# Designing a minibinder for an AsnC-family transcriptional regulator

The site on this AsnC-family transcriptional regulator poses a mixed chemical problem. An exposed strand offers backbone hydrogen bonds, while the surface beside it mingles oily, aromatic and polar side chains, and a binder must make up for the water it displaces from both. All structures here are computed, so every effect on binding is a prediction rather than a measurement.

Target sequence: MLDDKDRALLRRLQADPSLTVPELAALAGVTAGQAARRLDRMTDQGLIRGQTAVIDWAKLGYPLQVSLRVTLDKTVPSAFDAFLAAAREVAEVLEIQTFLGRVDVRLVLVARDLKHYQTLYRDRILALPHIADIEALMDVAAVKSDERLPL

Starting binder: GSIQIYHTQDDEWELFPSPDVDYDELLRRAKKLGFSPTEDGDFRKPKKFSFDFLYKVYDMAKEVLQ

Folding the sequences together gives this model.
């Protein structure tokens, strides 16, 4: 059962994952030792699965983001497990989501440009097992150039 | 702004602009690529997937967003 101090730590961590344990402790009204022990317990219990950076992939040379919506051949036993296992091996696939309905799996990919995406699609995506169909979504966005934030 | 480019399982291309996109510019350019507007403000074209066409739609979307 989470107490009020546990909830305060989680709230602060979720709002700003860059906070150090002493900073989280101060914000939650506990000592750094208490914060460390509580965070360790919540990690061990699986309440905290990890920390994920929100990465601006465009600034790292991967401006192209594609969402692939895949329908699998469900007449094949284990098609789902086989597809997921193979998709996890593709380095450019950043996210895999599963669904009920017409679409079975969503893959989120990043690529350097359309040529890279085309090569990735032909060589890695189409090689994935048991694909019945693919829908593609590409989000094209204007590059933001304003570096100031109102504070 | 952004423009989402879809190609569906029914071999239809769809464009969904965000509200801040210059609709008249998108309409003009998308029509040249054979898209038809809908009442919902998106655009559709029946066509099989090809990377050649994806290149054209992507380049058009970038020009509209500049």

The binder's first strand pairs with the target's backbone along A136 to A142, and its second helix lies against target residues including L114, Y117, M138 and V140. Each design is compared with the parent sequence, meaning the best one so far.

## Design 1: F51→W

What does a larger aromatic ring do in the binder's second helix?

Result: Predicted binding is improved. Tryptophan meets the target's Y117, Q118 and Y121 just as phenylalanine does, and its broader face probably covers them more fully. Elsewhere, binder Y55 gains contact with target Q118, while binder H7 loses its backbone hydrogen bond to target A136. W51 is carried forward.

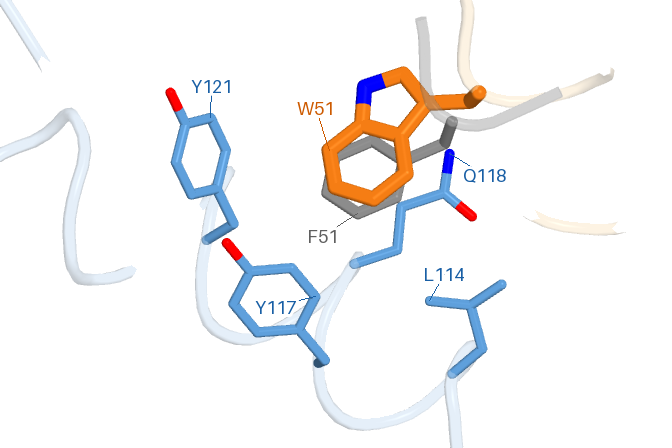
F51→W beside target L114, Y117, Q118 and Y121, with the old side chain gray, the new one orange and target residues blue. These views use one predicted model apiece and draw its polar contacts as dashes; the text follows the consensus of the predictions, so the two can differ.

## Design 2: L54→Q

How does glutamine fare in place of leucine, one turn along the helix?

Result: Predicted binding is greatly reduced. The parent's leucine rests on target L114 and M138, whereas the variant has no reliable placement. An amide among these nonpolar groups would likely shed water without finding new hydrogen-bond partners.

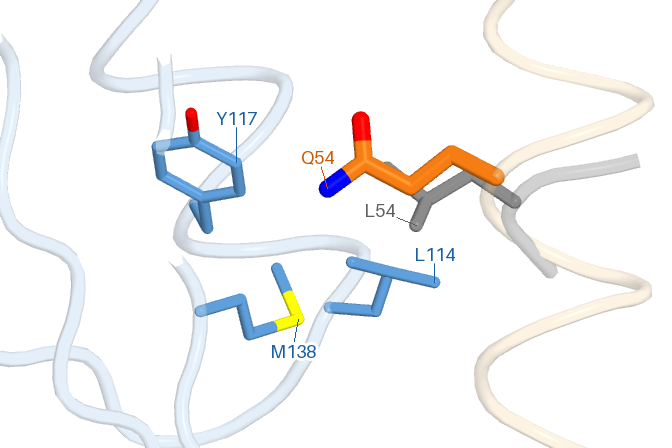
L54→Q with target L114, Y117 and M138.

## Design 3: Y55→D

What happens when this helix tyrosine becomes a short acid?

Result: The change reduces predicted binding. Tyrosine touches target L114 and Q118 and hydrogen-bonds to the latter. Aspartate keeps only the L114 contact, apparently lacking the reach for Q118.

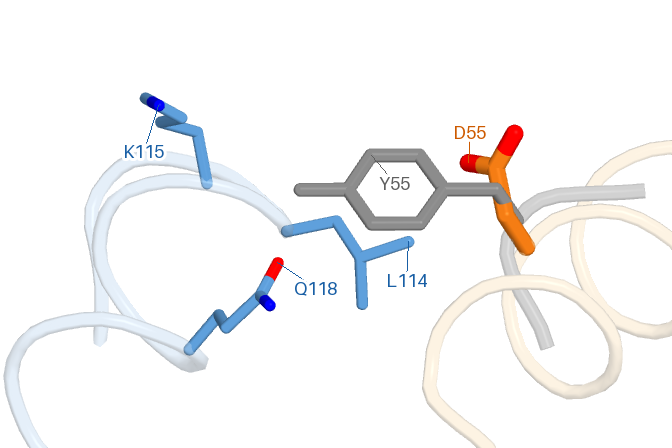
Y55→D with target L114, K115 and Q118.

## Design 4: S2→H/I3→L/L54→H

What follows from changing the first strand and putting histidine in the helix?

Result: Predicted binding is sharply reduced, and no dependable bound arrangement emerges. In the parent sequence, S2 touches target A141, I3 pairs its backbone with target V140, and L54 covers target L114 and M138. A polar ring at 54 is a plausible cause, though the strand changes may contribute.

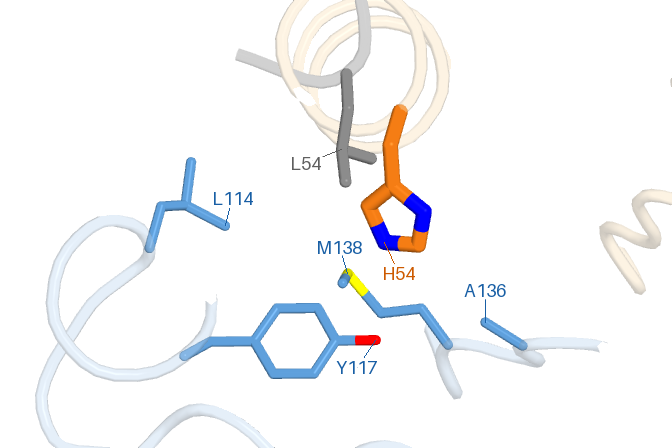
L54→H with target L114, Y117, A136 and M138.

## Design 5: S2→A/W51→Y/Y55→R

How does the binder respond to alanine in the strand, with a smaller ring and a positive charge in the helix?

Result: Predicted binding is greatly reduced. The parent's S2 meets target A141, its W51 lies on target Y117, Q118 and Y121, and its Y55 meets target L114 and Q118. The variant's position is too uncertain to assign contacts. Lost aromatic surface may matter, but no change is isolated.

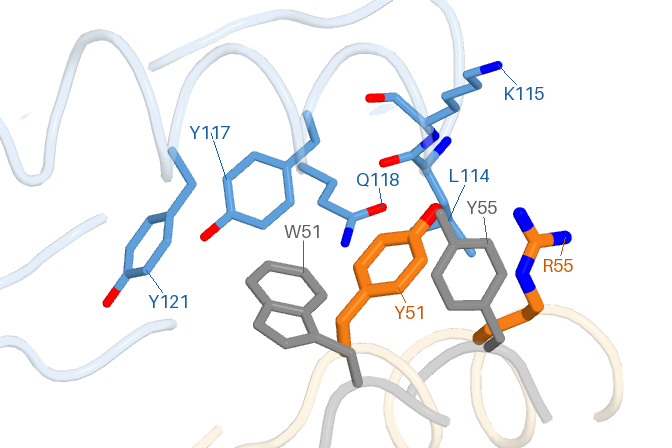
W51→Y/Y55→R with target L114, K115, Y117, Q118 and Y121.

## Design 6: Q4→R

What does arginine do in the middle of the first strand?

Result: Predicted binding is reduced. Glutamine lies against target L137 and D139, while arginine retains only D139. Any attraction between the opposite charges seems insufficient to repay the lost leucine contact.

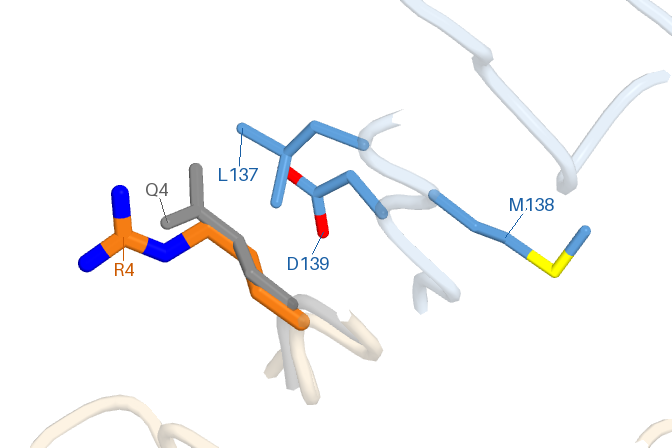
Q4→R with target L137, M138 and D139.

## Design 7: W51→F/L54→N/A61→K

What if the helix regains phenylalanine and takes on an amide and a lysine?

Result: Together the changes strongly reduce predicted binding, leaving no credible model of the complex. The parent's W51 covers the target's Y117 and Y121, its L54 meets L114 and M138, and its A61 touches V140. Shrinking the ring and facing oily surfaces with polar groups could each be costly.

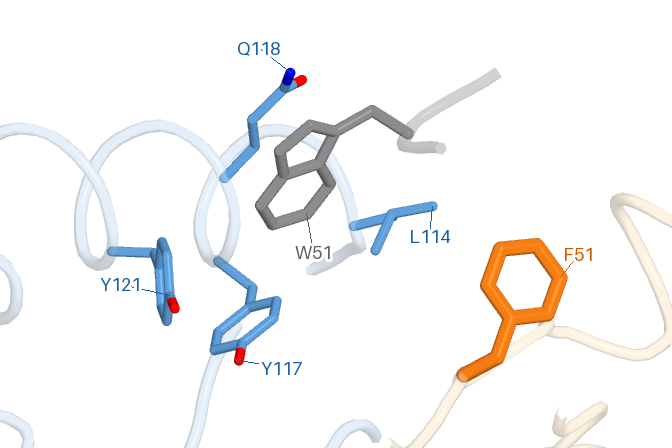
W51→F, laid onto the parent's pose, with target L114, Y117, Q118 and Y121.

## Design 8: G1→R/W13→F/A61→V

What comes of arginine at the N-terminus, phenylalanine in the second strand and valine in the helix?

Result: This combination improves predicted binding. R1 keeps glycine's backbone hydrogen bond to target A142 and also rests against that residue. V61 meets target V140 as alanine does, but with more nonpolar surface to offer. Neither residue at binder position 13 touches the target consistently. Closer packing may explain the gain, although the credit cannot be divided. All three changes join the parent sequence.

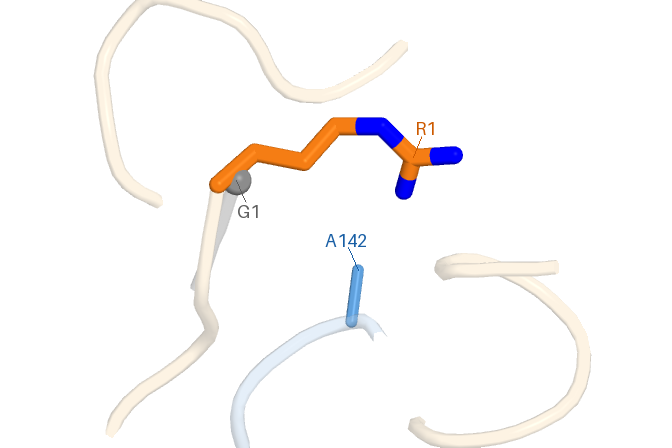
G1→R with target A142.

## Design 9: R1→Y

How does tyrosine compare with arginine at the N-terminus?

Result: Predicted binding is reduced. Both residues touch target A142 and hydrogen-bond to it through the backbone, so the contacts do not explain the difference.

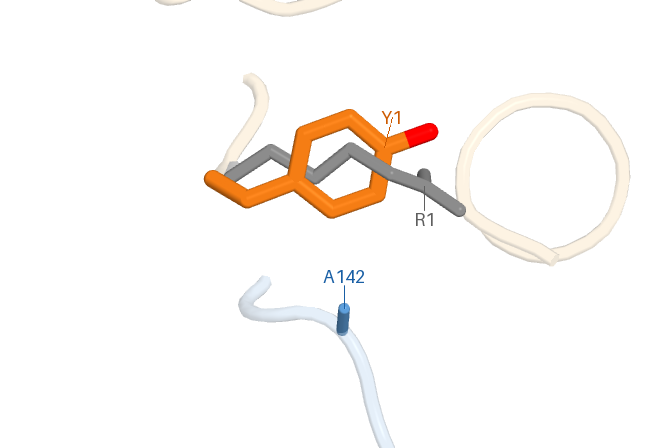
R1→Y with target A142.

## Design 10: I3→Y/Y6→I/W51→Q

What happens when two strand residues trade places and the helix tryptophan becomes glutamine?

Result: Predicted binding is greatly reduced, and the binder cannot be placed with confidence. In the parent sequence, I3 pairs with target V140, while Y6 hydrogen-bonds to target E135 and touches A136 and L137. Isoleucine's side chain cannot form hydrogen bonds, and glutamine lacks the ring that W51 lays on target Y117 and Y121. Any of the changes could contribute.

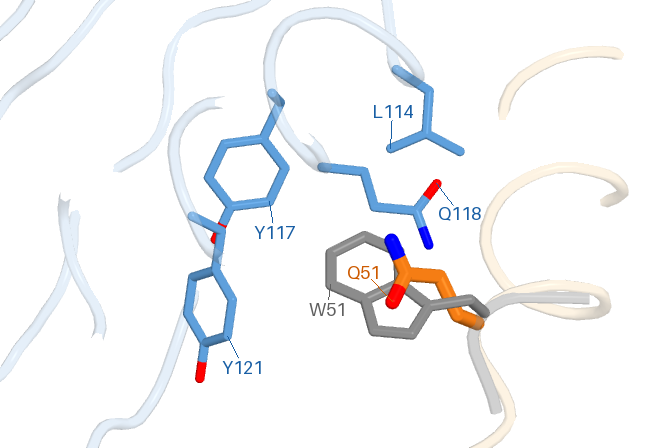
W51→Q, laid onto the parent's pose, with target L114, Y117, Q118 and Y121.

## Design 11: Y55→V

What is the effect of a small, branched hydrophobe at this helix position?

Result: A large reduction in predicted binding follows. Like aspartate, valine keeps target L114 but loses tyrosine's packing and hydrogen bond with target Q118. This suggests that nonpolar character alone is insufficient here. The contacts leave open why valine's penalty is the larger.

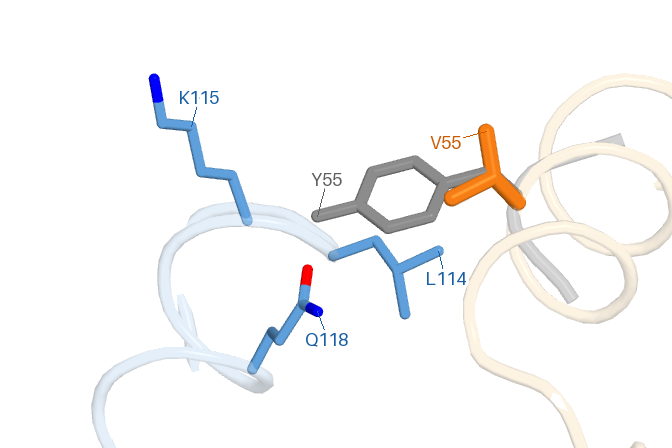
Y55→V with target L114, K115 and Q118.

## Design 12: W51→F

How does the original phenylalanine perform in the current parent sequence?

Result: Predicted binding is greatly reduced. The smaller ring still reaches target Y117, Q118 and Y121, but binder L54 loses target M138, and binder Y55 no longer lies against target Q118. New backbone hydrogen bonds to target E135 and A136 do not compensate. Tryptophan may therefore help seat its neighbors in the helix.

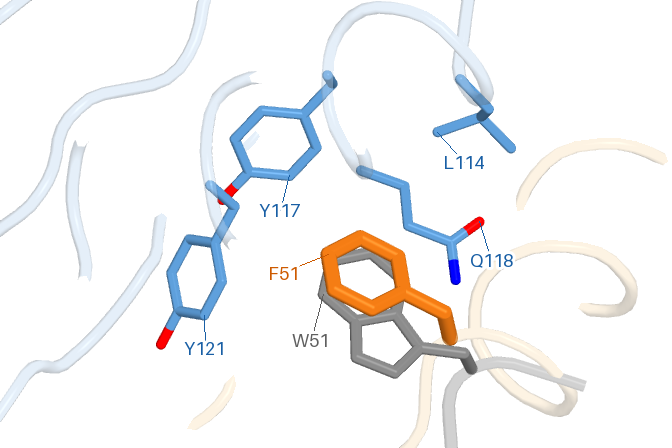
W51→F with target L114, Y117, Q118 and Y121.

## Design 13: W51→V/Y58→Q/L65→M

What do valine, glutamine and methionine do along one face of the helix?

Result: They sharply reduce predicted binding, and the variant's docking is unresolved. Besides W51's hold on the target tyrosines, the parent has Y58 against target L64, D113, L114 and V140, and L65 against target V140 and A142. Removing both large rings probably strips away much of this packing, though individual effects are unknown.

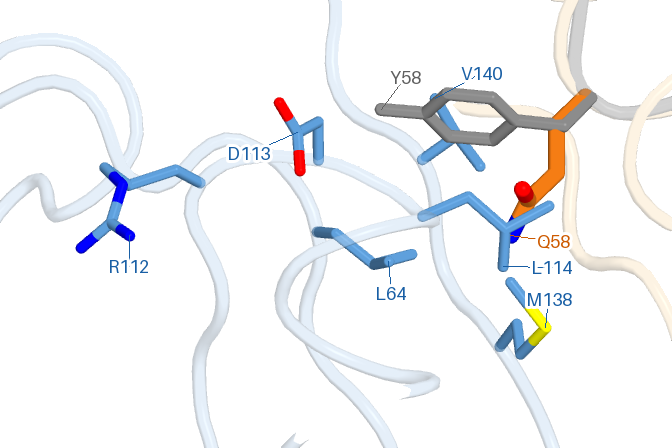
Y58→Q, laid onto the parent's pose, with target L64, R112, D113, L114, M138 and V140.

## Design 14: Q9→S/L54→K/L65→S

What if a loop glutamine becomes serine and two helix leucines turn polar?

Result: Predicted binding is strongly reduced, with no trustworthy bound structure. The parent's Q9 hydrogen-bonds to target E135, and its leucines cover target L114, M138, V140 and A142. Burying a charge at binder position 54 would fit the earlier glutamine result, but the serines may also cost contacts.

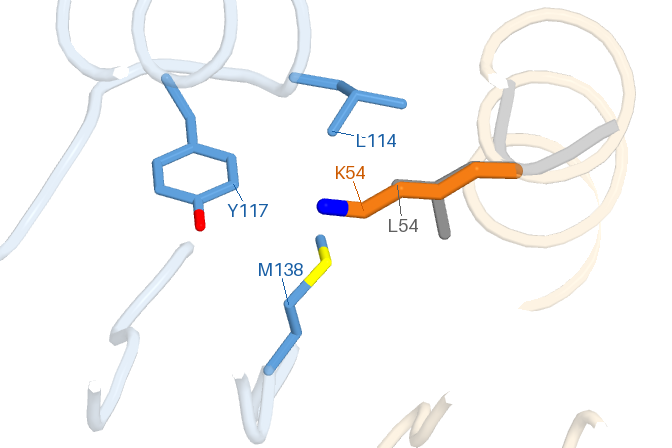
L54→K, laid onto the parent's pose, with target L114, Y117 and M138.

## Design 15: Q4→N

What does shortening this strand amide by one carbon do?

Result: Predicted binding is reduced. Asparagine still touches target L137 and replaces glutamine's packing against target D139 with a hydrogen bond. Taken with the arginine result, this hints that glutamine's length suits lying across both residues.

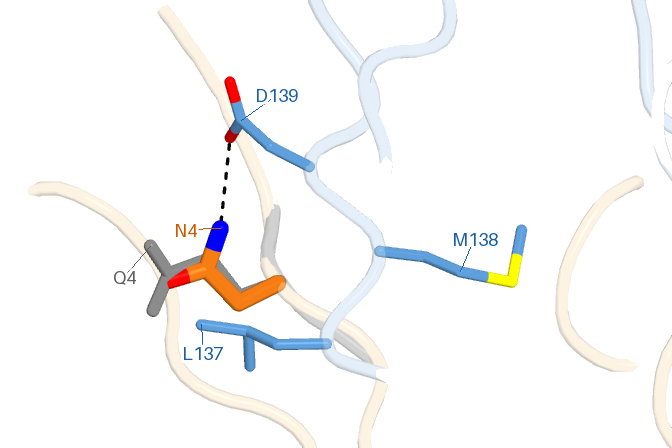
Q4→N with target L137, M138 and D139.

## Design 16: T8→S

What does removing a methyl group do in the loop after the first strand?

Result: Predicted binding is improved. Threonine has no lasting target contact, and serine only grazes target I134 and E135. Along the binder's strand, H7 regains its backbone hydrogen bond to target A136, I5 settles against target M138, and S2 touches target A141. Meanwhile, binder S2 loses its hydrogen bond to target D139, and binder Y6 leaves target A136 and L137. The benefit may be indirect, with a less hindered loop letting the strand adjust. S8 is kept.

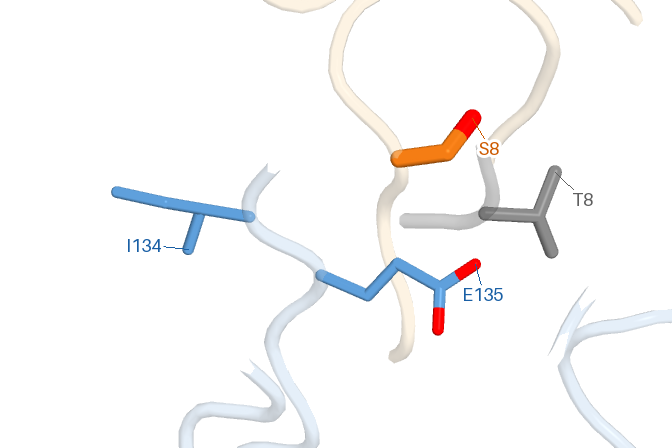
T8→S, with the old binder laid onto the new pose, beside target I134 and E135.

## The final design

Design 16 is the best overall. It carries G1→R/T8→S/W13→F/F51→W/A61→V, and its predicted binding is greatly improved over the start.

Final binder: RSIQIYHSQDDEFELFPSPDVDYDELLRRAKKLGFSPTEDGDFRKPKKFSWDFLYKVYDMVKEVLQ

Its confidently modeled interface retains the strand pairing and helix packing. It also reaches another part of the target, where binder F16 lies against target G33, Q34 and R37, and binder Q4, E14 and D42 hydrogen-bond to target R37, T31 and Q34, respectively.

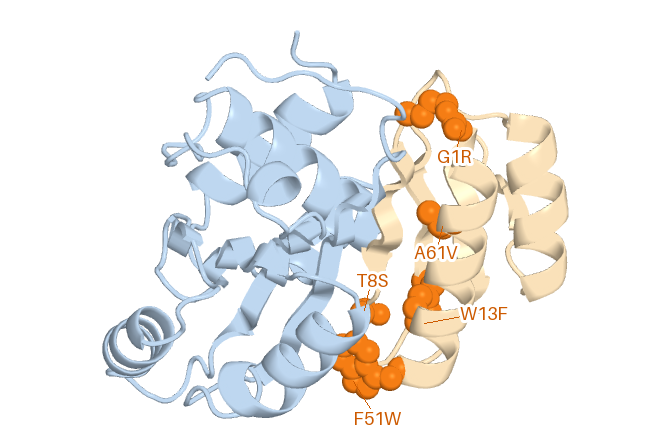
The final complex, with the target pale blue, the binder pale orange and side chains that differ from the start as orange spheres.

## What this target wants

The predictions favor a strand that pairs with target A136 to A142 through the backbone of binder positions 1, 3, 5 and 7, beside a helix with a broad nonpolar face. On that helix, single changes support tryptophan at 51 for target Y117 and Y121, leucine at 54 for target L114 and M138, and tyrosine at 55 to reach and hydrogen-bond with target Q118. Binder Y58, V61 and L65 extend the face over target V140, although they are varied only in combinations.

In and around the binder's strand, the predictions prefer arginine to tyrosine at 1, glutamine to arginine or asparagine at 4, and serine to threonine at 8. They argue against polar groups at 54, smaller side chains at 51 or 55, and giving up packing merely to gain a charge pair or hydrogen bond.